# Fitting a minibinder to a bacterial response regulator

The starting design is a helical minibinder of 93 residues that rests mainly against one helix of its target, a response regulator from Brevundimonas sp.

Target sequence: MLLKLNVPKDIKVLVVEDQPILAMELELMLTDSDCEVVGLAMDQASALMLARRCEPDLALVDVNLLDGLTGPQVAHDLVERHGVAVVFMTANPEQIPEGFSGALGVVCKPFDETTLREVVDFARRFRTSGDITRPPRRLKLAPWLSTPPGDIAPH

Starting binder: MLKKKLSKKELKKEKLRHARLYKLLVKKLEKKTGIKYKELKKFDENNPDYTVEEFSKIVDKLLKKFGIDPGTQEYFNIIAQAFKEAVKEEKKQ

Computed backbone of the complex, before any changes:
């Protein structure tokens, strides 16, 4: 295979969304963002199975899924057990627990392709170097990331 | 040619593309179900303001009349198949 293309590695993205049109739109929009959609999951069990099988780098997670308000638990498990960067994508960000379940932040629906591209770029920077500068304008950054008093961090 | 800058014209063009795609998606679903959904008259390819969630509600109503409830694997599979076909047809333009 020729190696002269694709200098940056494609980020592997898991979409956790129970609305199929939105899931397919996300997949279509992600095609233009130098990333690979490795799975579409509608509920907690499917999301965790795909995370194990496909080892995604980023997950876009809705709060309300086929099996109820399970998105926060999905995010928690993806972060803690699989080391996945998570961004919530929801119409109701108020339903996200205060600690964001370890997610990087939330984007409110509706969103556009530009916002999604910026989220992917942000996740790529975070994954590569922990860089959280210049978050997407429409991303509400998780409180645990925007803490100058990160002096509560383990000493 | 400037990249990464979305003018008002480019944003409108993207909305029109999405409207065409959604019109094709509805046609695929109507052909599959035999049901026409007149509420789709708000779905005008010259009106680019439909959100995915607004359109999803239209599709939900169509499929419910066909006996397919949201939140089932059958619902997901039918829409995913129709969506892929609509994307293929839209790209031929």
């Amino acid at each position: 295979m020729l190696l002269k293309l694709n200098v940056p590695k494609d980020i592997k993205v898991l979409v956790v969304e129970d609305q199929p049109i939105l899931a397919m739109e996300l997949e279509l929009m992600l095609t233009d963002s130098d990333c690979e959609v490795v799975g579409l999951a509608m509920d907690q069990a499917s999301a965790l199975m795909l995370a194990r099988r496909c080892e995604p780098d980023l997950a876009l997670v809705d709060v309300n899924l086929l099996d109820g308000l399970t998105g926060p638990q999905v995010a928690h498990d993806l972060v803690e057990r699989h080391g996945v960067a998570v961004v919530f994508m929801t119409a109701n960000p108020e339903q996200i627990p205060e600690g964001f379940s370890g997610a990087l932040g939330v984007v409110c629906k509706p969103f556009d392709e530009t916002t999604l591209r910026e989220v992917v770029d942000f996740a790529r920077r975070f994954r590569t170097s922990g860089d959280i500068t210049r978050p997407p304008r429409r991303l509400k950054l998780a409180p645990w990331l925007s803490t100058p008093p990160g002096d509560i961090a383990p000493h | 040619m400037l990249k990464k800058k979305l003018s008002k014209k480019e944003l409108k063009k993207e909305k029109l593309r999405h409207a065409r795609l959604y019109k094709l998606l509805v046609k695929k679903l109507e052909k599959k179900t035999g049901i026409k959904y007149k509420e789709l008259k708000k779905f005008d390819e010259n009106n680019p303001d439909y959100t995915v969630e607004e359109f999803s509600k239209i599709v939900d109503k169509l499929l419910k009349k066909f006996g397919i409830d949201p939140g089932t694997q059958e619902y997901f599979n039918i829409i995913a198949q129709a969506f892929k076909e609509a994307v293929k047809e839209e790209k031929k333009q």

The binder's second helix gathers Val52, Phe55 and Val59 around target Ile21. Its third helix runs along target Pro20, Met24 and Leu28 and reaches Met42 in a nearby loop. From the first helix, binder Tyr22 forms a hydrogen bond with target Glu25.

All structures and outcomes here are computed, and none is a laboratory measurement. Each design makes one swap in the baseline, the best binder so far.

## The binder's tip and third helix

Problem: What does Leu2→Phe do in the loop at the binder's N-terminus?

Solution: It ranks better and becomes the baseline. Neither side chain keeps a lasting hold on the target. Elsewhere, binder Arg17 gains a salt bridge to target Asp32 and binder Gln73 meets target Met42, but the contacts do not explain how the swap brings this about.

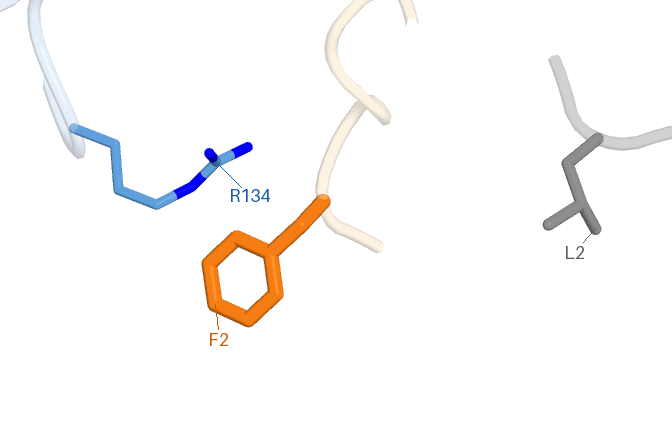
Leu2→Phe with target Arg134, the old binder overlaid on the new pose: old side chain gray, new orange, target blue. Each close-up shows one of several predicted models, with close polar atoms joined by dashes; the text follows the consensus of the predictions, so the two can differ.

Problem: Can methionine stand in for an aromatic ring on the third helix, as Phe76→Met?

Solution: This design is predicted to bind far worse. Phe76 lies against target Asp18, Pro20, Ala23 and Met42, whereas the methionine version cannot be placed reliably. A flexible chain probably fills this site less well than a broad, rigid ring.

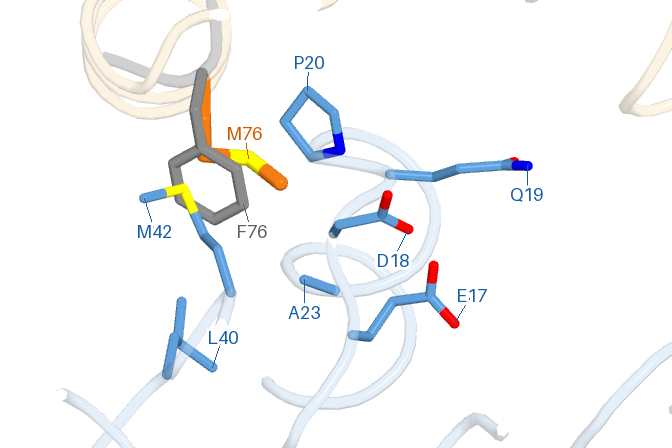
Phe76→Met overlaid on the earlier pose, with target Asp18, Pro20, Ala23 and Met42.

Problem: How does Ile79→Thr fare, one turn along the same helix?

Solution: It ranks worse. Threonine still touches target Pro20 and Ile21, but offers these nonpolar neighbors less carbon surface and a hydroxyl that may be costly to bury. Binder Phe83 also loses contact with target Glu25.

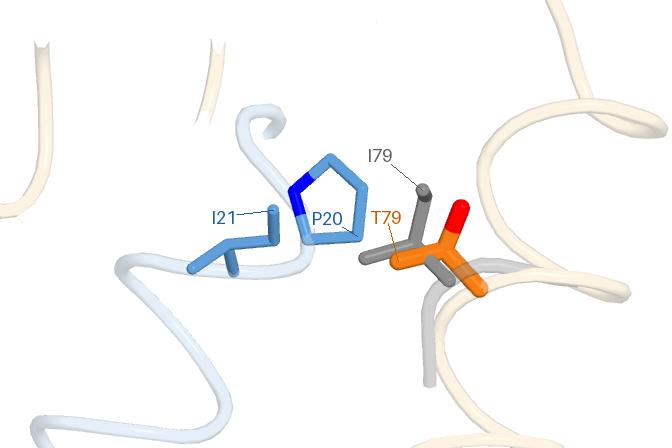
Ile79→Thr beside target Pro20 and Ile21.

Problem: What comes of Gly71→Thr, in the loop before the third helix?

Solution: The ranking hardly moves, so glycine stays. Threonine settles against target Leu66, which glycine only grazes, and binder Tyr22 and Phe83 gain packing. The loss of the salt bridge from binder Arg17 to target Asp32 may offset those additions.

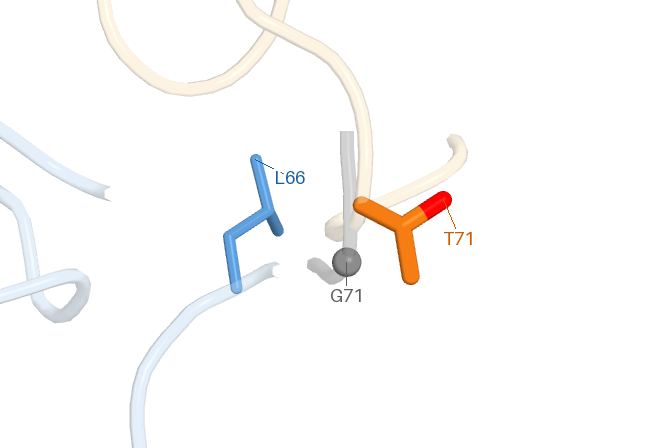
Gly71→Thr beside target Leu66.

Problem: Does Lys84→Arg, which keeps a positive charge on the third helix, make a difference?

Solution: It is predicted to improve binding and is carried forward. Both residues lean on target Met24, but arginine adds a salt bridge to target Glu27. Its long reach and guanidinium group suit a carboxylate, plausibly explaining the gain. Binder Phe76 also picks up target Leu40, while binder Leu25 and Ile79 lose touch with target Ile21.

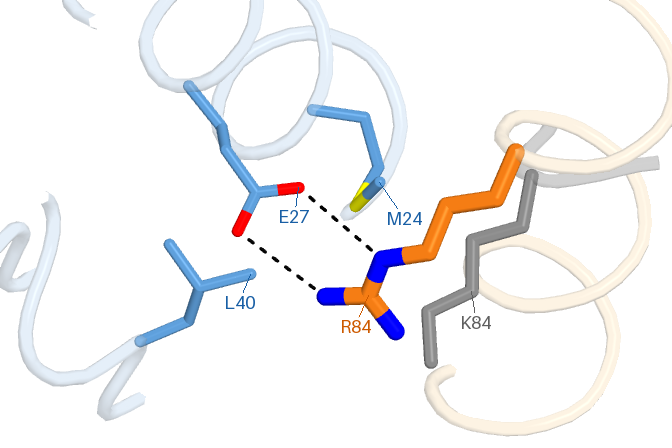
Lys84→Arg with target Met24, Glu27 and Leu40.

## Along the target helix, from Ile21 to Leu28

Problem: What happens with Ser56→Phe on the binder's second helix?

Solution: The design ranks far worse. Serine only brushes target Ile21, and phenylalanine leaves the complex without a dependable arrangement. There may be too little room between the helices for a ring.

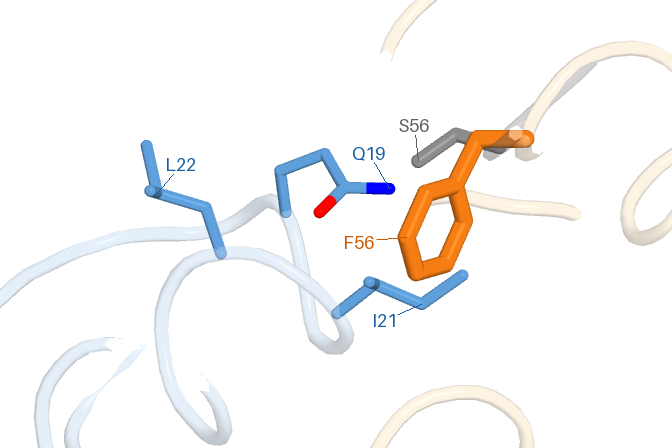
Ser56→Phe overlaid on the earlier pose, with target Gln19, Ile21 and Leu22.

Problem: How does Val87→Met do, near the end of the third helix?

Solution: It is predicted to impair binding. Methionine meets target Leu28 just as valine does. Binder Ile79 regains target Ile21 while binder Ala80 loses target Met24, an exchange that does not clearly account for the decline.

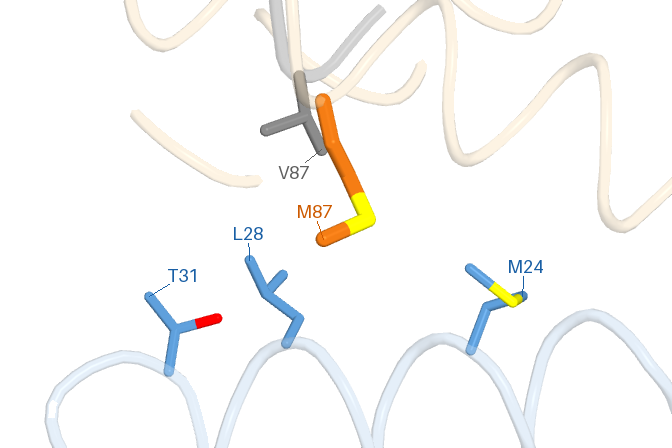
Val87→Met with target Met24, Leu28 and Thr31.

Problem: What is the effect of Val52→Phe, early in the second helix?

Solution: Predicted binding is far worse. Valine nestles among target Ile21, Leu22 and Glu25, and with phenylalanine no convincing placement emerges. The compact side chain probably fills the available space already.

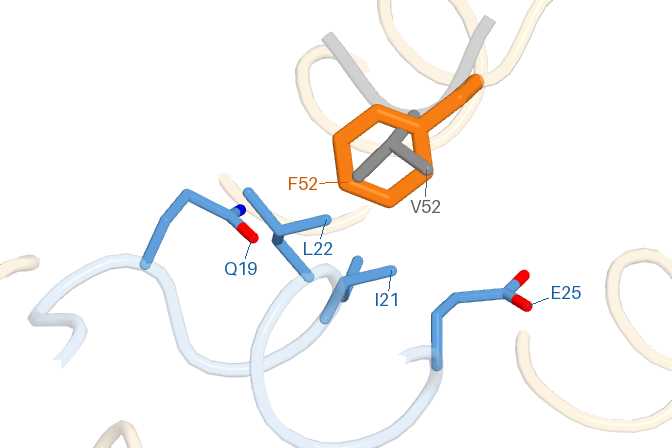
Val52→Phe overlaid on the earlier pose, with target Ile21, Leu22 and Glu25.

Problem: Does the second helix take an aliphatic side chain, as in Ser56→Leu?

Solution: No, this ranks far worse. In place of serine's glancing contact with target Ile21, the binder's whole position becomes uncertain. Leucine has no ring, so the difficulty seems to extend beyond aromatics.

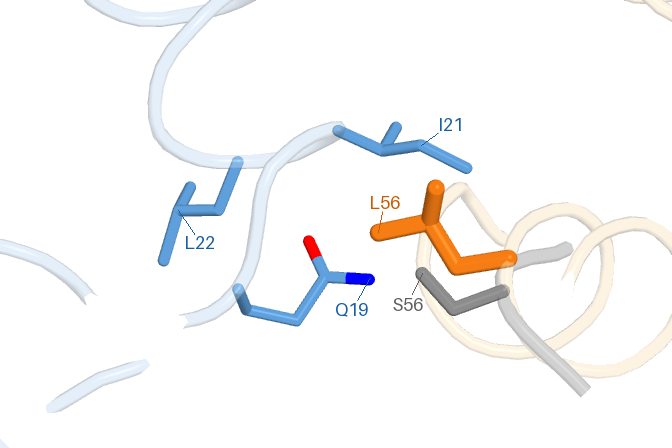
Ser56→Leu overlaid on the earlier pose, with target Gln19, Ile21 and Leu22.

Problem: What about Ser56→Tyr, which retains a hydroxyl group?

Solution: It too is predicted to bind far worse, and yields no trustworthy complex. Tyrosine holds its hydroxyl at the far end of a ring, so it is unlikely to mimic a small serine beside target Ile21.

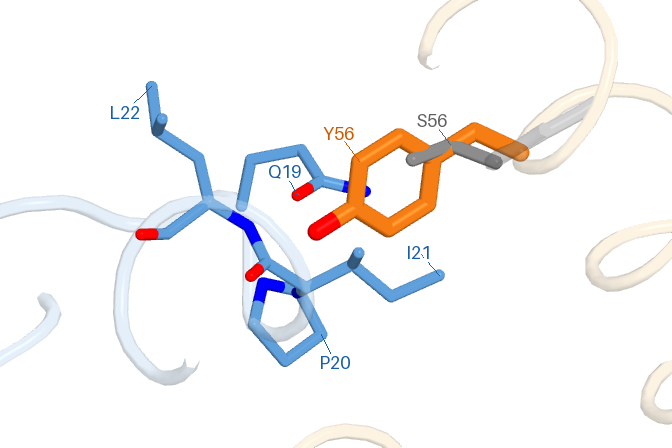
Ser56→Tyr overlaid on the earlier pose, with target Gln19, Pro20, Ile21 and Leu22.

## Around target Pro20 and Met42

Problem: Can a branched hydrophobic residue serve on the third helix, through Phe76→Ile?

Solution: The swap is predicted to impair binding severely. In the baseline, the ring spans target Pro20, Ala23, Leu40 and Met42. With isoleucine the binder finds no reliable seat, suggesting that this site needs reach and shape as well as hydrophobicity.

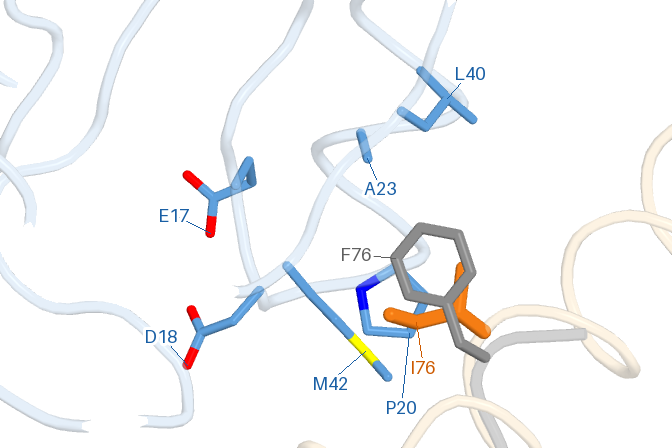
Phe76→Ile overlaid on the earlier pose, with target Pro20, Ala23, Leu40 and Met42.

Problem: What does Gln73→Asn change at the start of the third helix?

Solution: Predicted binding is essentially unchanged, and glutamine stays. The shorter amide only skims target Met42, where glutamine rests against it, so that contact appears to contribute little.

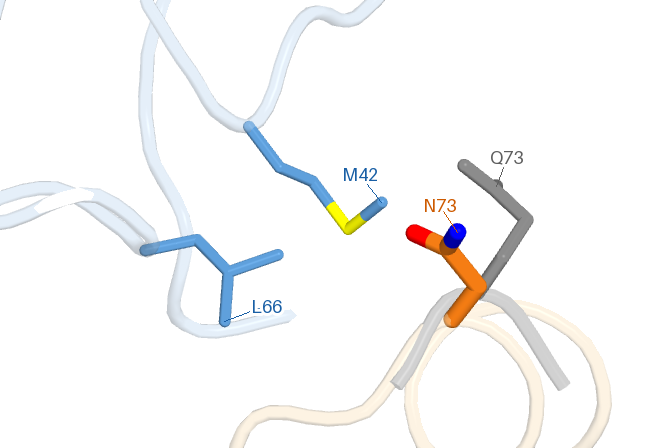
Gln73→Asn with target Met42 and Leu66.

Problem: Back on the second helix, how does Ser56→Trp rank?

Solution: It ranks far worse. Serine's light touch on target Ile21 gives way to a complex too uncertain to interpret. Phenylalanine, leucine, tyrosine and tryptophan are all much larger than serine, making crowding the simplest shared explanation.

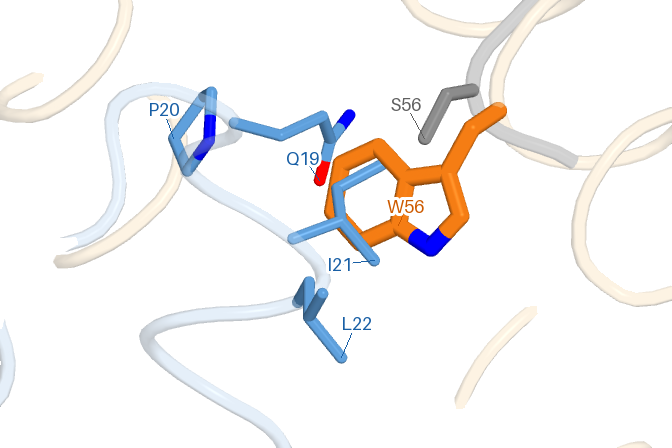
Ser56→Trp overlaid on the earlier pose, with target Gln19, Pro20, Ile21 and Leu22.

Problem: What follows from Ala80→Val, midway along the third helix?

Solution: The design is predicted to bind better and becomes the baseline. Valine keeps alanine's contact with target Met24 and extends to target Leu40. Its extra methyl groups likely fill a small hydrophobic gap between them.

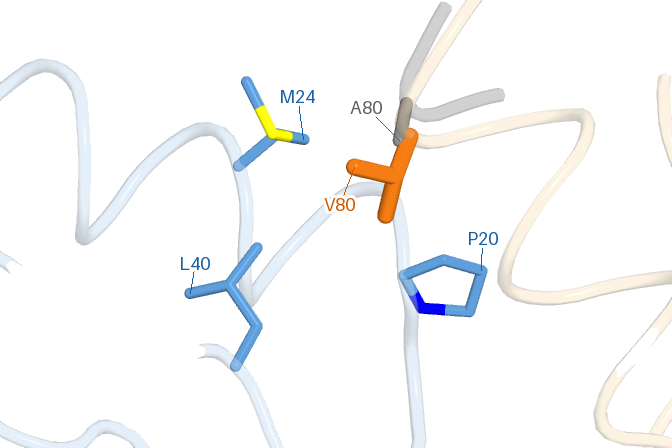
Ala80→Val with target Pro20, Met24 and Leu40.

Problem: Does a larger ring matter at Tyr75→Trp, also on the third helix?

Solution: The design ranks about level with the baseline, which keeps tyrosine. Tryptophan preserves the contact with target Pro20 and adds target Gln19 and Met42. Touching more residues does not by itself improve the prediction.

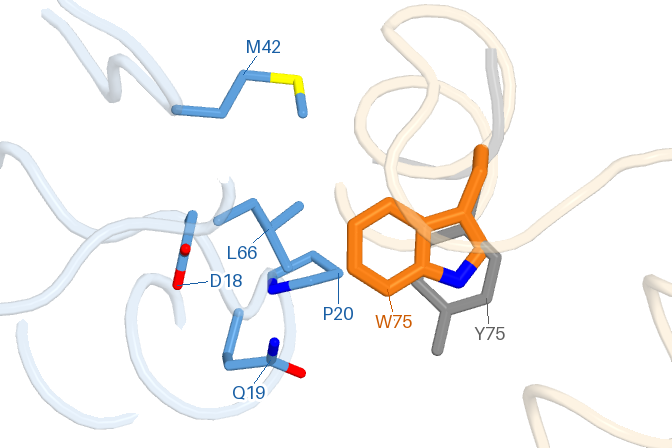
Tyr75→Trp with target Gln19, Pro20 and Met42.

Problem: How does a small polar residue fare next door, with Phe76→Thr?

Solution: It is predicted to bind far worse. Threonine retains target Pro20 and Met42 but gives up the ring's contacts with Asp18, Ala23 and Leu40. The binder shifts, its Gln73 leaving target Met42 and its Ile79 meeting target Ile21. As with methionine and isoleucine, losing the ring seems to remove an anchor.

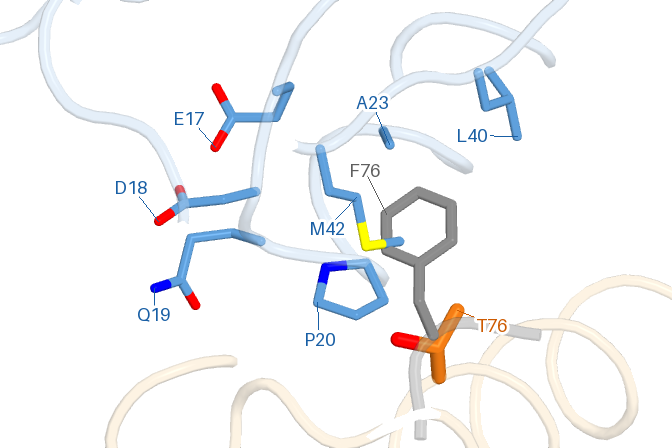
Phe76→Thr with target Asp18, Pro20, Ala23, Leu40 and Met42.

## The binder's N-terminal loop

Problem: What happens when Phe2→Leu restores the original residue at the tip?

Solution: The ranking is about the same, so phenylalanine remains. Again, neither residue engages the target consistently. The earlier advantage of Phe2 may depend on the surrounding sequence or reflect variation between predictions.

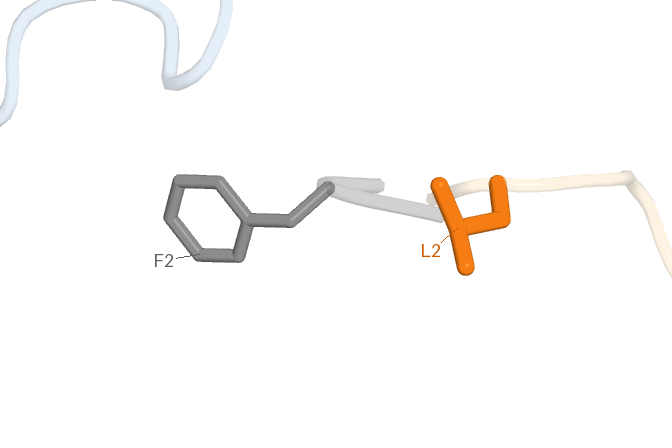
Phe2→Leu, with the old binder overlaid on the new pose and no target residue near enough to draw.

## The whole interface

The best design carries Leu2→Phe/Ala80→Val/Lys84→Arg. It ranks far better than the start, and its interface is predicted with confidence.

Final binder: MFKKKLSKKELKKEKLRHARLYKLLVKKLEKKTGIKYKELKKFDENNPDYTVEEFSKIVDKLLKKFGIDPGTQEYFNIIVQAFREAVKEEKKQ

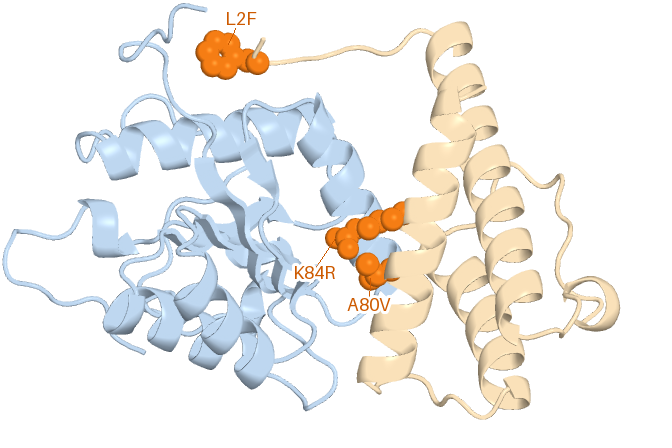
The final complex, with the target pale blue, the binder pale orange and the swapped side chains as orange spheres.

The predictions favor a binder that closely fits the hydrophobic patch formed by target Pro20, Ile21, Met24, Leu28, Leu40 and Met42. On the binder's third helix, that means a phenylalanine ring at 76, nonpolar isoleucine over threonine at 79, valine over alanine at 80, and compact valine over methionine at 87. Binder Phe83, never varied, covers target Met24 and Leu28.

At the acidic edge of the patch, the predictions prefer arginine at binder position 84, paired with target Glu27, while binder Tyr22 keeps its hydrogen bond to target Glu25. Around target Ile21, they favor modest side chains at binder Val52 and Ser56, alongside hydrophobic Leu25, Phe55 and Val59.

The swaps tried at binder positions 71, 73 and 75 make little difference, and the evidence at position 2 is mixed. The changes most worth avoiding, by these predictions, are adding bulk at 52 or 56 and removing the ring at 76.